Recognition of ribosomal protein bS6 by a nanobody

The site on small ribosomal subunit protein bS6 from an Anaerolineae bacterium poses a problem of mixed chemistry. Its strands display methionines and aromatic rings beside charged side chains, so a binder must cover nonpolar surface while compensating the polar groups that it takes out of water.

Target sequence: MNEYELMYIVHPEADKDGVTVVSEQLASWISEQGGEISKTNVWGRRKLAYAIKKQTEGTYVVVDLKLDGEALSEVERNVKLHEQVLRYMFIRKDN

Starting nanobody: QVQLVESGGGLAKPGGSLRLSCVATGTIYYILVMGWYRQAPGKDRELVAEITIFGDTNYADSVKGRFTISRDDAKNAVYLQMSDLKSEDTAVYYCNIEAILSPSNPSRSYDYWGQGTRVTVSS

Folding the sequences together gives this model.
């Protein structure tokens, strides 16, 4: 299992409950692939450097997780297709 | 205390190249945006280039195709490769970052600026 950090931005129309729903969906996708979340940090609404899907701000969420490298593509596919997720990136943390 | 140290400025001829570097030191949790601004004498400071933590870039129209910004998050560094330099590129170039300093307060970010590095393009 590899350690990753996932940073993603939630659409600004999502309130606190909406962000929680996205976070729970993400947790489900990770768990379905045999992964684990160790920490979820909601950083809050922030201005974006440029517009993404016509939005100039969004809610940043950072997740620390463990996942097999081969399972990453399936989690990424689900995150990419989520309409409330404006942007995301995975950073491998373990060396 | 966060500090930004720019280097790589100097004198260039038209058509020449320079590479600016900026390294952020101190306790930093994340750097959300890194960028370069410039200010010529008697003019307002303007954005030259910026790059987000996601790797997305934004360039001033006047430098597109000539300048390239990049970042190295392992070193907390940002670079500006300047090619095909013109006299209108003469300015003091400032490094800028937007950073989060602590995981305990991740909703708060801060802007930091370097002291500037002078670029002079003259024949």

Residues are numbered sequentially along each chain, without an antibody numbering scheme. All structures and effects on binding are computed from a predicted interface, and none is measured.

Initially, the binder's CDR1 sets Y30 against target E5, M7 and W43. In CDR2, F54 lies among target M7, I9, Y60, R87, Y88 and M89, while D56 meets target Y50 and R87. CDR3 gathers around target W43 and R46.

Step 1. Incorporating Y30Q+I100V is predicted to reduce affinity. In the starting design, Y30 hydrogen-bonds to target E5 and rests on M7 and W43, while I100 lies against target W43 and R46. The variant cannot be placed reliably, so its contacts are unknown. Both replacements remove nonpolar surface, and either could be responsible. The starting design is retained.

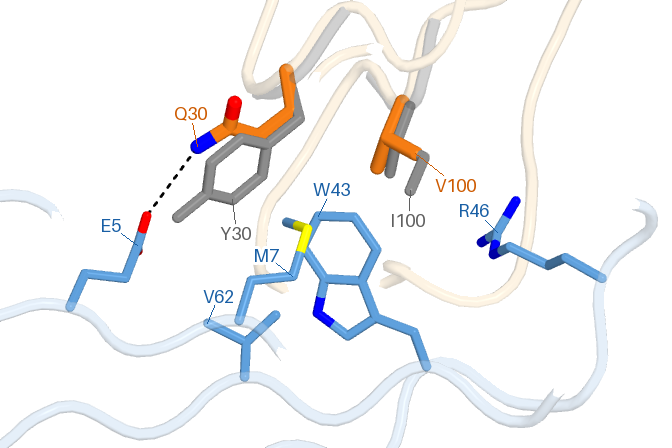
Y30Q+I100V near target E5, M7, W43 and R46, with old side chains gray, new ones orange and target residues blue. Dashes in these pictures mark polar contacts in a single prediction; only those that persist from model to model count as bonds in the text.

Step 2. The pair under evaluation is E50M+I53W, and the result is a tighter predicted binder than the starting design. Binder M50 settles against target A49, which the glutamate only grazes. W53 keeps the isoleucine's contacts with target M7 and M89 and also reaches I91. Broader nonpolar coverage plausibly explains the gain, though neither replacement can be credited alone. Both are carried forward.

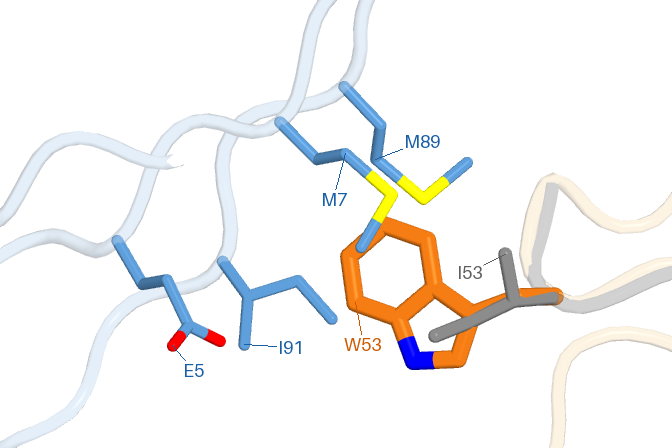
I53W beside target E5, M7, M89 and I91.

Step 3. With Y30S+V33F, the binder is expected to hold the target far less avidly than the best design so far. No dependable binding geometry emerges. Serine is probably too short to reproduce the tyrosine's contacts with target E5, M7 and W43, and phenylalanine adds bulk where valine just brushes target A49. The pair is discarded.

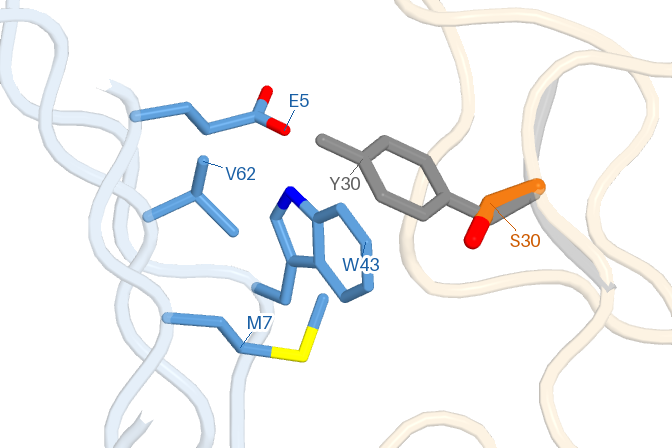
Y30S, overlaid on the earlier design's pose, with target E5, M7, W43 and V62.

Step 4. If N58R+D111Y is introduced, predicted binding improves. Neither original residue touches the target consistently. Afterwards, R58 only skims target Y50, and Y111 still has no lasting partner there. The contacts therefore do not explain the gain, but both replacements join the best design so far.

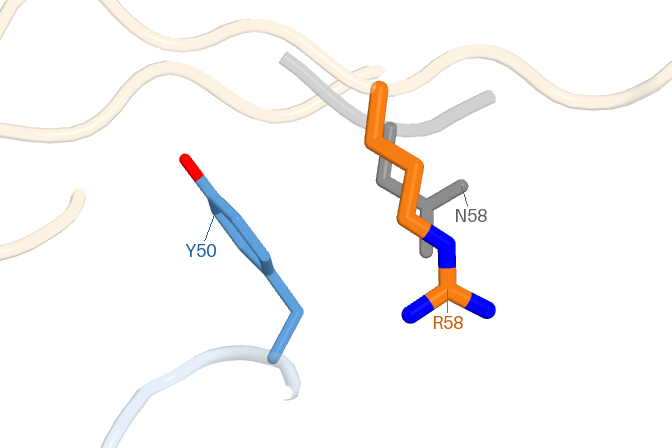
N58R beside target Y50.

Step 5. Incorporating Y30D lowers computed affinity sharply and leaves the binder without a reliable placement. Aspartate removes the ring that covers target M7 and W43, and it offers a negative charge where the tyrosine hydroxyl bonds to target E5. Lost packing and repulsion between carboxylates are both likely costs. This single replacement shows that position 30 matters in its own right, and Y30 stays.

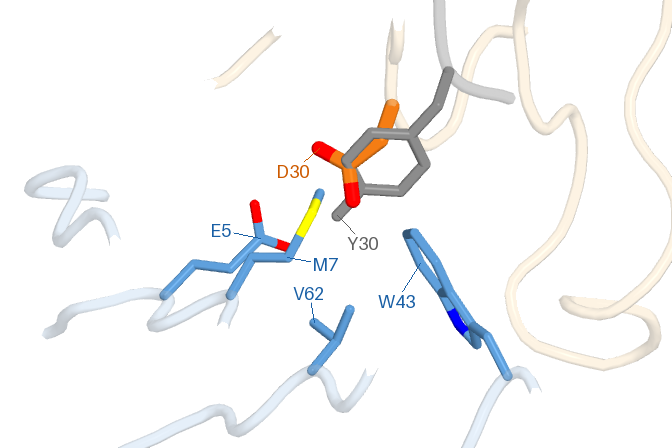
Y30D among target E5, M7, W43 and V62.

Step 6. Next comes W53I+I100V, giving a binder modelled as about as tight as the best design so far. I53 keeps target M7 and M89 but loses I91, and V100 keeps target W43 but loses R46. Binder Y29 also leaves target W43. These contacts seem dispensable here, and the tolerance of valine points to Y30Q as the likelier cause of the loss in step 1. Neither replacement is adopted.

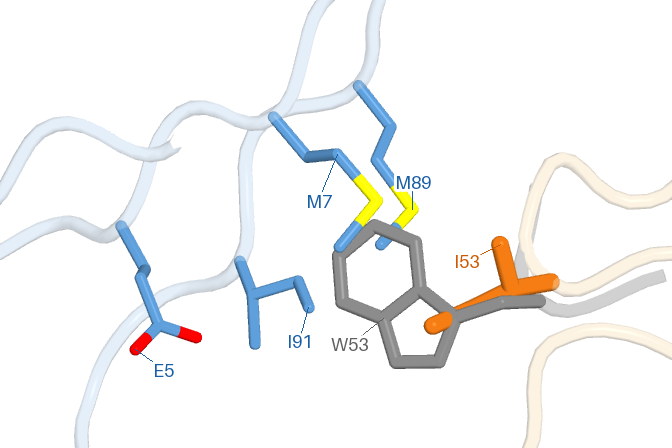
W53I beside target E5, M7, M89 and I91.

Step 7. With S109L, the binder is predicted to bind far less avidly. The serine hydroxyl hydrogen-bonds to target R46, whereas leucine has no polar side-chain group and scarcely reaches it. That arginine also loses its salt bridge with binder E98 and its hydrogen bond to the backbone of binder S107. One small residue thus appears to support a whole polar network, and S109 is kept.

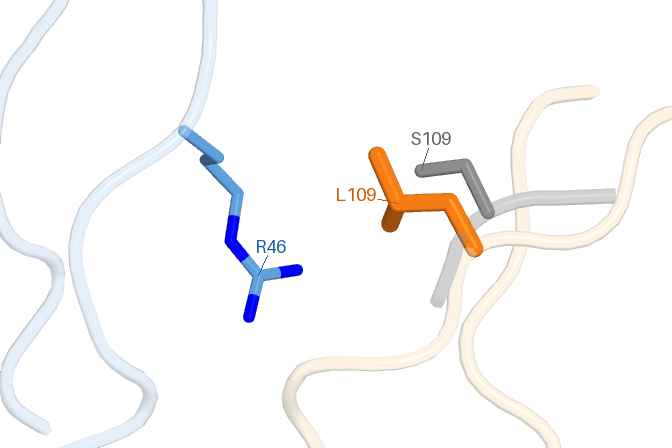
S109L beside target R46.

Step 8. If G55R is introduced, binding is expected to strengthen. Glycine makes no persistent contact, while arginine lies against target M89. The methylene groups of arginine can pack well with a methionine while its charged tip stays hydrated, which may be the benefit here. R55 becomes part of the best design so far.

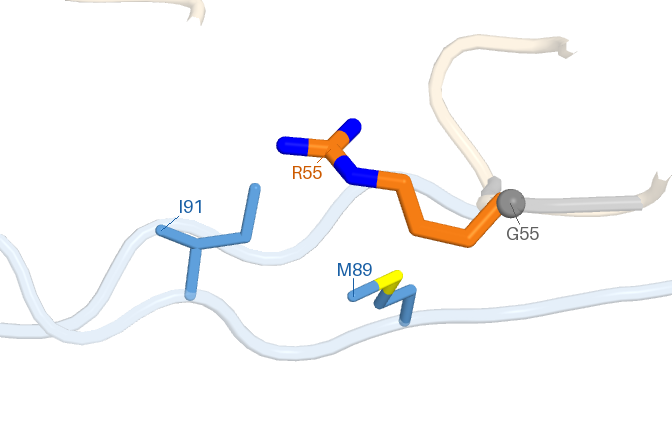
G55R near target M89 and I91.

Step 9. Incorporating D56T causes a large drop in predicted affinity. Threonine preserves both the hydrogen bond and the packing with target Y50, but it cannot form the aspartate's salt bridge to target R87. Binder R58, which by now rests on target Y50, also loses that contact. The negative charge seems to be the important missing feature, so D56 remains.

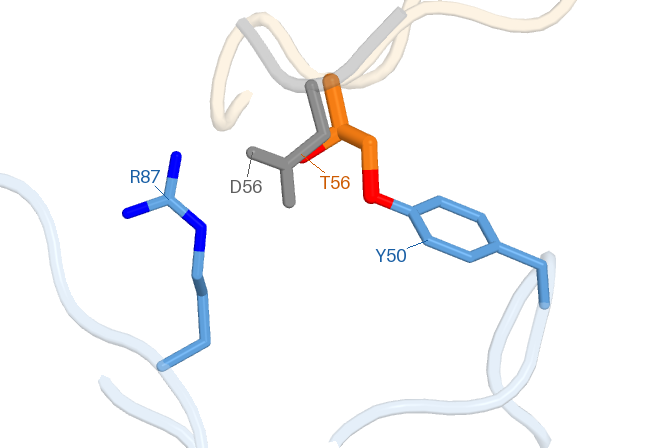
D56T with target Y50 and R87.

Step 10. The test of L32F+S109T yields a much looser binder in the computed comparison. L32 at this stage contacts target M7 and W43, whereas F32 gives up M7 and meets target W43, R46 and Y60. T109 retains the hydrogen bond to target R46, yet the salt bridge from binder E98 disappears. Either the new ring or the added methyl group could disturb the arginine's surroundings. Both are set aside.

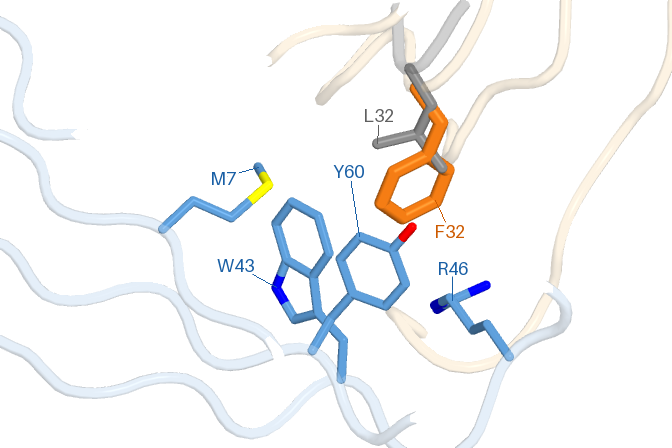
L32F among target M7, W43, R46 and Y60.

Step 11. With Y30W+R58M, the modelled binder grips the target much less avidly. W30 touches target E5, M7 and W43 and adds V62, but the hydrogen bond to E5 is gone. M58 lies on target Y50 much as arginine does. Extra packing apparently fails to make up for the missing hydroxyl, although the bulkier ring or the charge lost at position 58 may contribute. The pair is not retained.

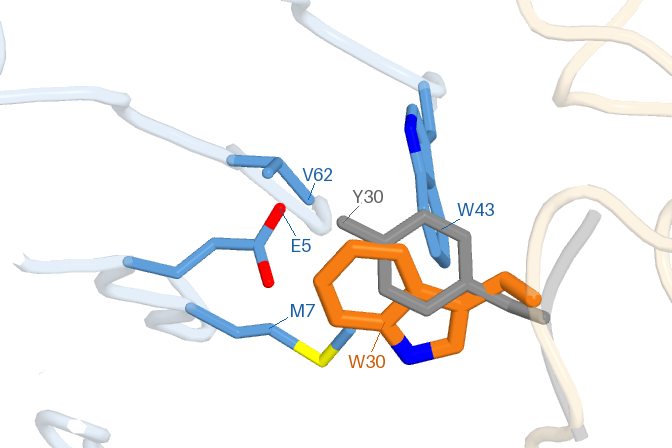
Y30W among target E5, M7, W43 and V62.

Step 12. If W53I+R108E is introduced, predicted binding weakens. I53 again loses target I91 and binder Y29 leaves target W43, but now binder R55 also parts from target M89. Residue 108 only grazes target R46 with either charge. Since W53I is tolerated in step 6, the tryptophan may matter more once R55 is present, or the charge reversal may carry the cost. The best design so far is unchanged.

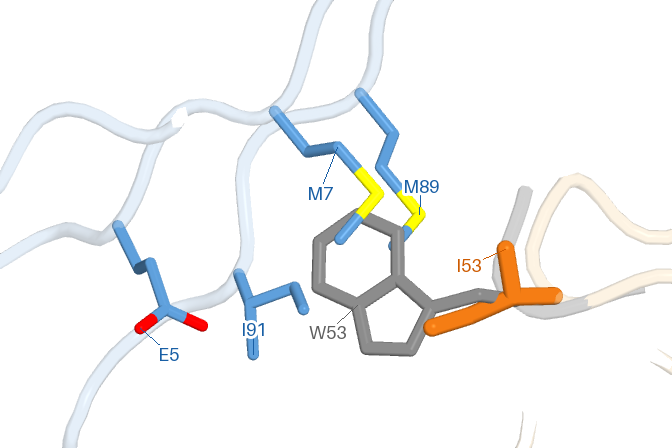
W53I with target E5, M7, M89 and I91.

Step 13. Incorporating D56Q is expected to reduce affinity greatly. Glutamine touches target Y50 and R87 but forms neither the hydrogen bond nor the salt bridge. In addition, binder F54 loses its backbone hydrogen bond to target R87, and I100 draws away from target R46. Together with step 9, this suggests that a neutral polar group cannot stand in for the carboxylate. D56 is kept.

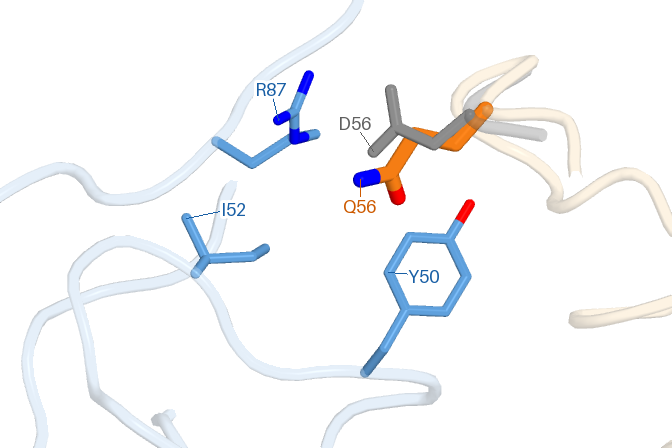
D56Q near target Y50, I52 and R87.

Step 14. Evaluating Y30F+R108I gives a looser predicted binder than the best design so far. F30 keeps the ring contacts and adds target V62, but cannot hydrogen-bond to target E5. I108, like the arginine, hardly meets target R46. Elsewhere, binder P103 gains a backbone hydrogen bond to target N41, while I100 loses target R46. The result fits a role for the tyrosine hydroxyl without isolating it, and both replacements are dropped.

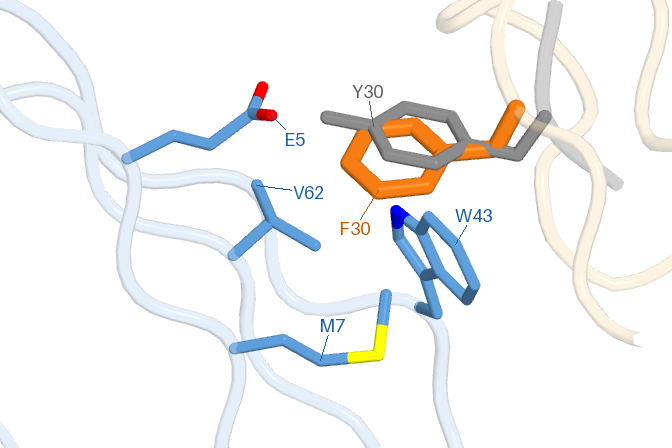
Y30F among target E5, M7, W43 and V62.

Step 15. With L32I+R55W, the binder is computed to bind less avidly. I32 stays on target W43 but loses M7, and W55 makes only glancing contact with target M89, where arginine packs. Isoleucine branches closer to the backbone than leucine, and tryptophan is stiffer than arginine, so shape may matter more than hydrophobicity at either position. Neither is carried forward.

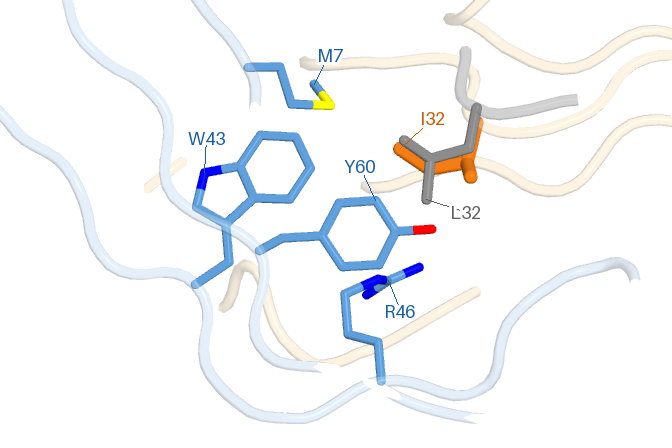
L32I near target M7, W43, R46 and Y60.

Step 16. If M50E+R55G is introduced, modelled binding weakens greatly. Glycine gives up target M89, while residue 50 has only marginal contacts before and after. Binder R58 also leaves target Y50, and I100 leaves target R46. Undoing the gain of step 8 probably explains part of the loss, and returning a carboxylate beside target A49 may add to it. Binder M50 and R55 stay.

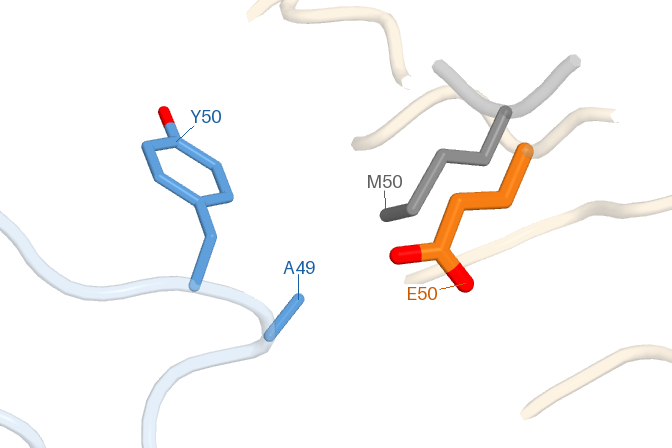
Binder M50E beside target A49 and Y50.

Step 17. Incorporating L32F+I100D cuts predicted affinity severely. L32 and I100 both rest on target W43, with further contacts to M7 and R46 respectively, but the variant has no trustworthy arrangement to compare. Aspartate might in principle pair with the arginine, yet it would also bring charge against the tryptophan ring. Because L32F also features in the large loss of step 10, the cause remains unresolved. The pair is rejected.

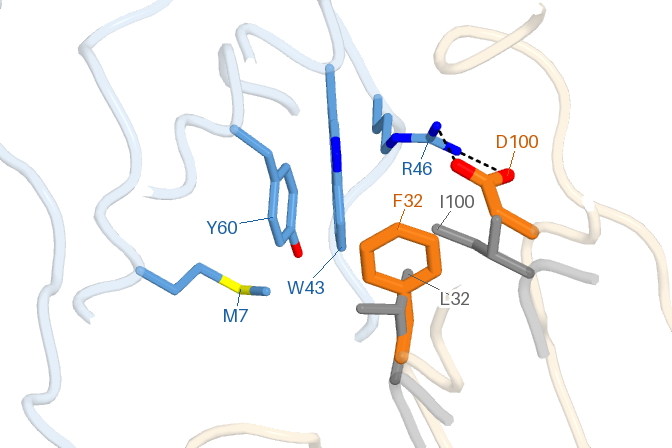
L32F+I100D with target M7, W43, R46 and Y60.

The best design overall is the one reached in step 8, carrying E50M+I53W+G55R+N58R+D111Y. It is predicted to bind far better than the starting nanobody, and its interface is modelled with confidence.

Final sequence: QVQLVESGGGLAKPGGSLRLSCVATGTIYYILVMGWYRQAPGKDRELVAMITWFRDTRYADSVKGRFTISRDDAKNAVYLQMSDLKSEDTAVYYCNIEAILSPSNPSRSYYYWGQGTRVTVSS

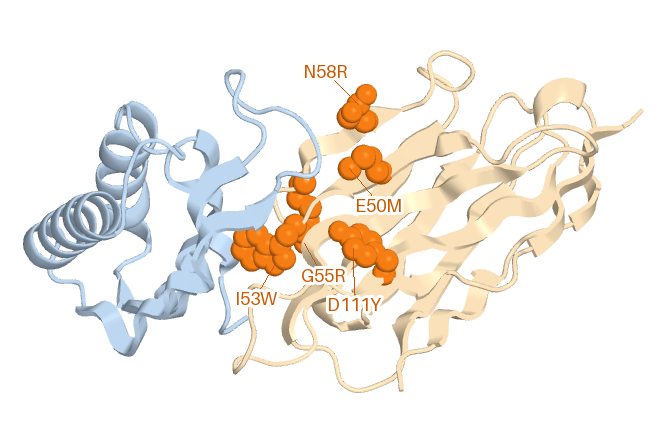
The whole final complex, with the target pale blue, the binder pale orange and side chains that differ from the start as orange spheres.

Against this target, the predictions favor nonpolar coverage secured by specific polar partners. Tyrosine suits binder position 30, offering a ring for target M7 and W43 and a hydroxyl for E5. Aspartate suits position 56, where it engages target Y50 and balances the charge of R87. A small hydroxyl-bearing serine suits position 109, joining binder E98 and the backbones of P106 and S107 around target R46.

Around these anchors, the favored design has leucine at 32 and an aliphatic residue at 100 over target W43, with W53 and R55 covering target M89. Binder F54 contacts a broad patch of the strands, although no replacement tests it. Of the adopted changes, only R55 has an individually isolated benefit, since M50, W53, R58 and Y111 arrive in pairs.

The predictions disfavor replacing binder Y30, neutralizing D56 or putting a bulky nonpolar side chain at 109. Variants with larger aromatic groups at 30, 32, 33 or 55 also fare worse, though always alongside a second replacement. Added packing looks most useful where it leaves the polar bonds to target E5, R46 and R87 intact.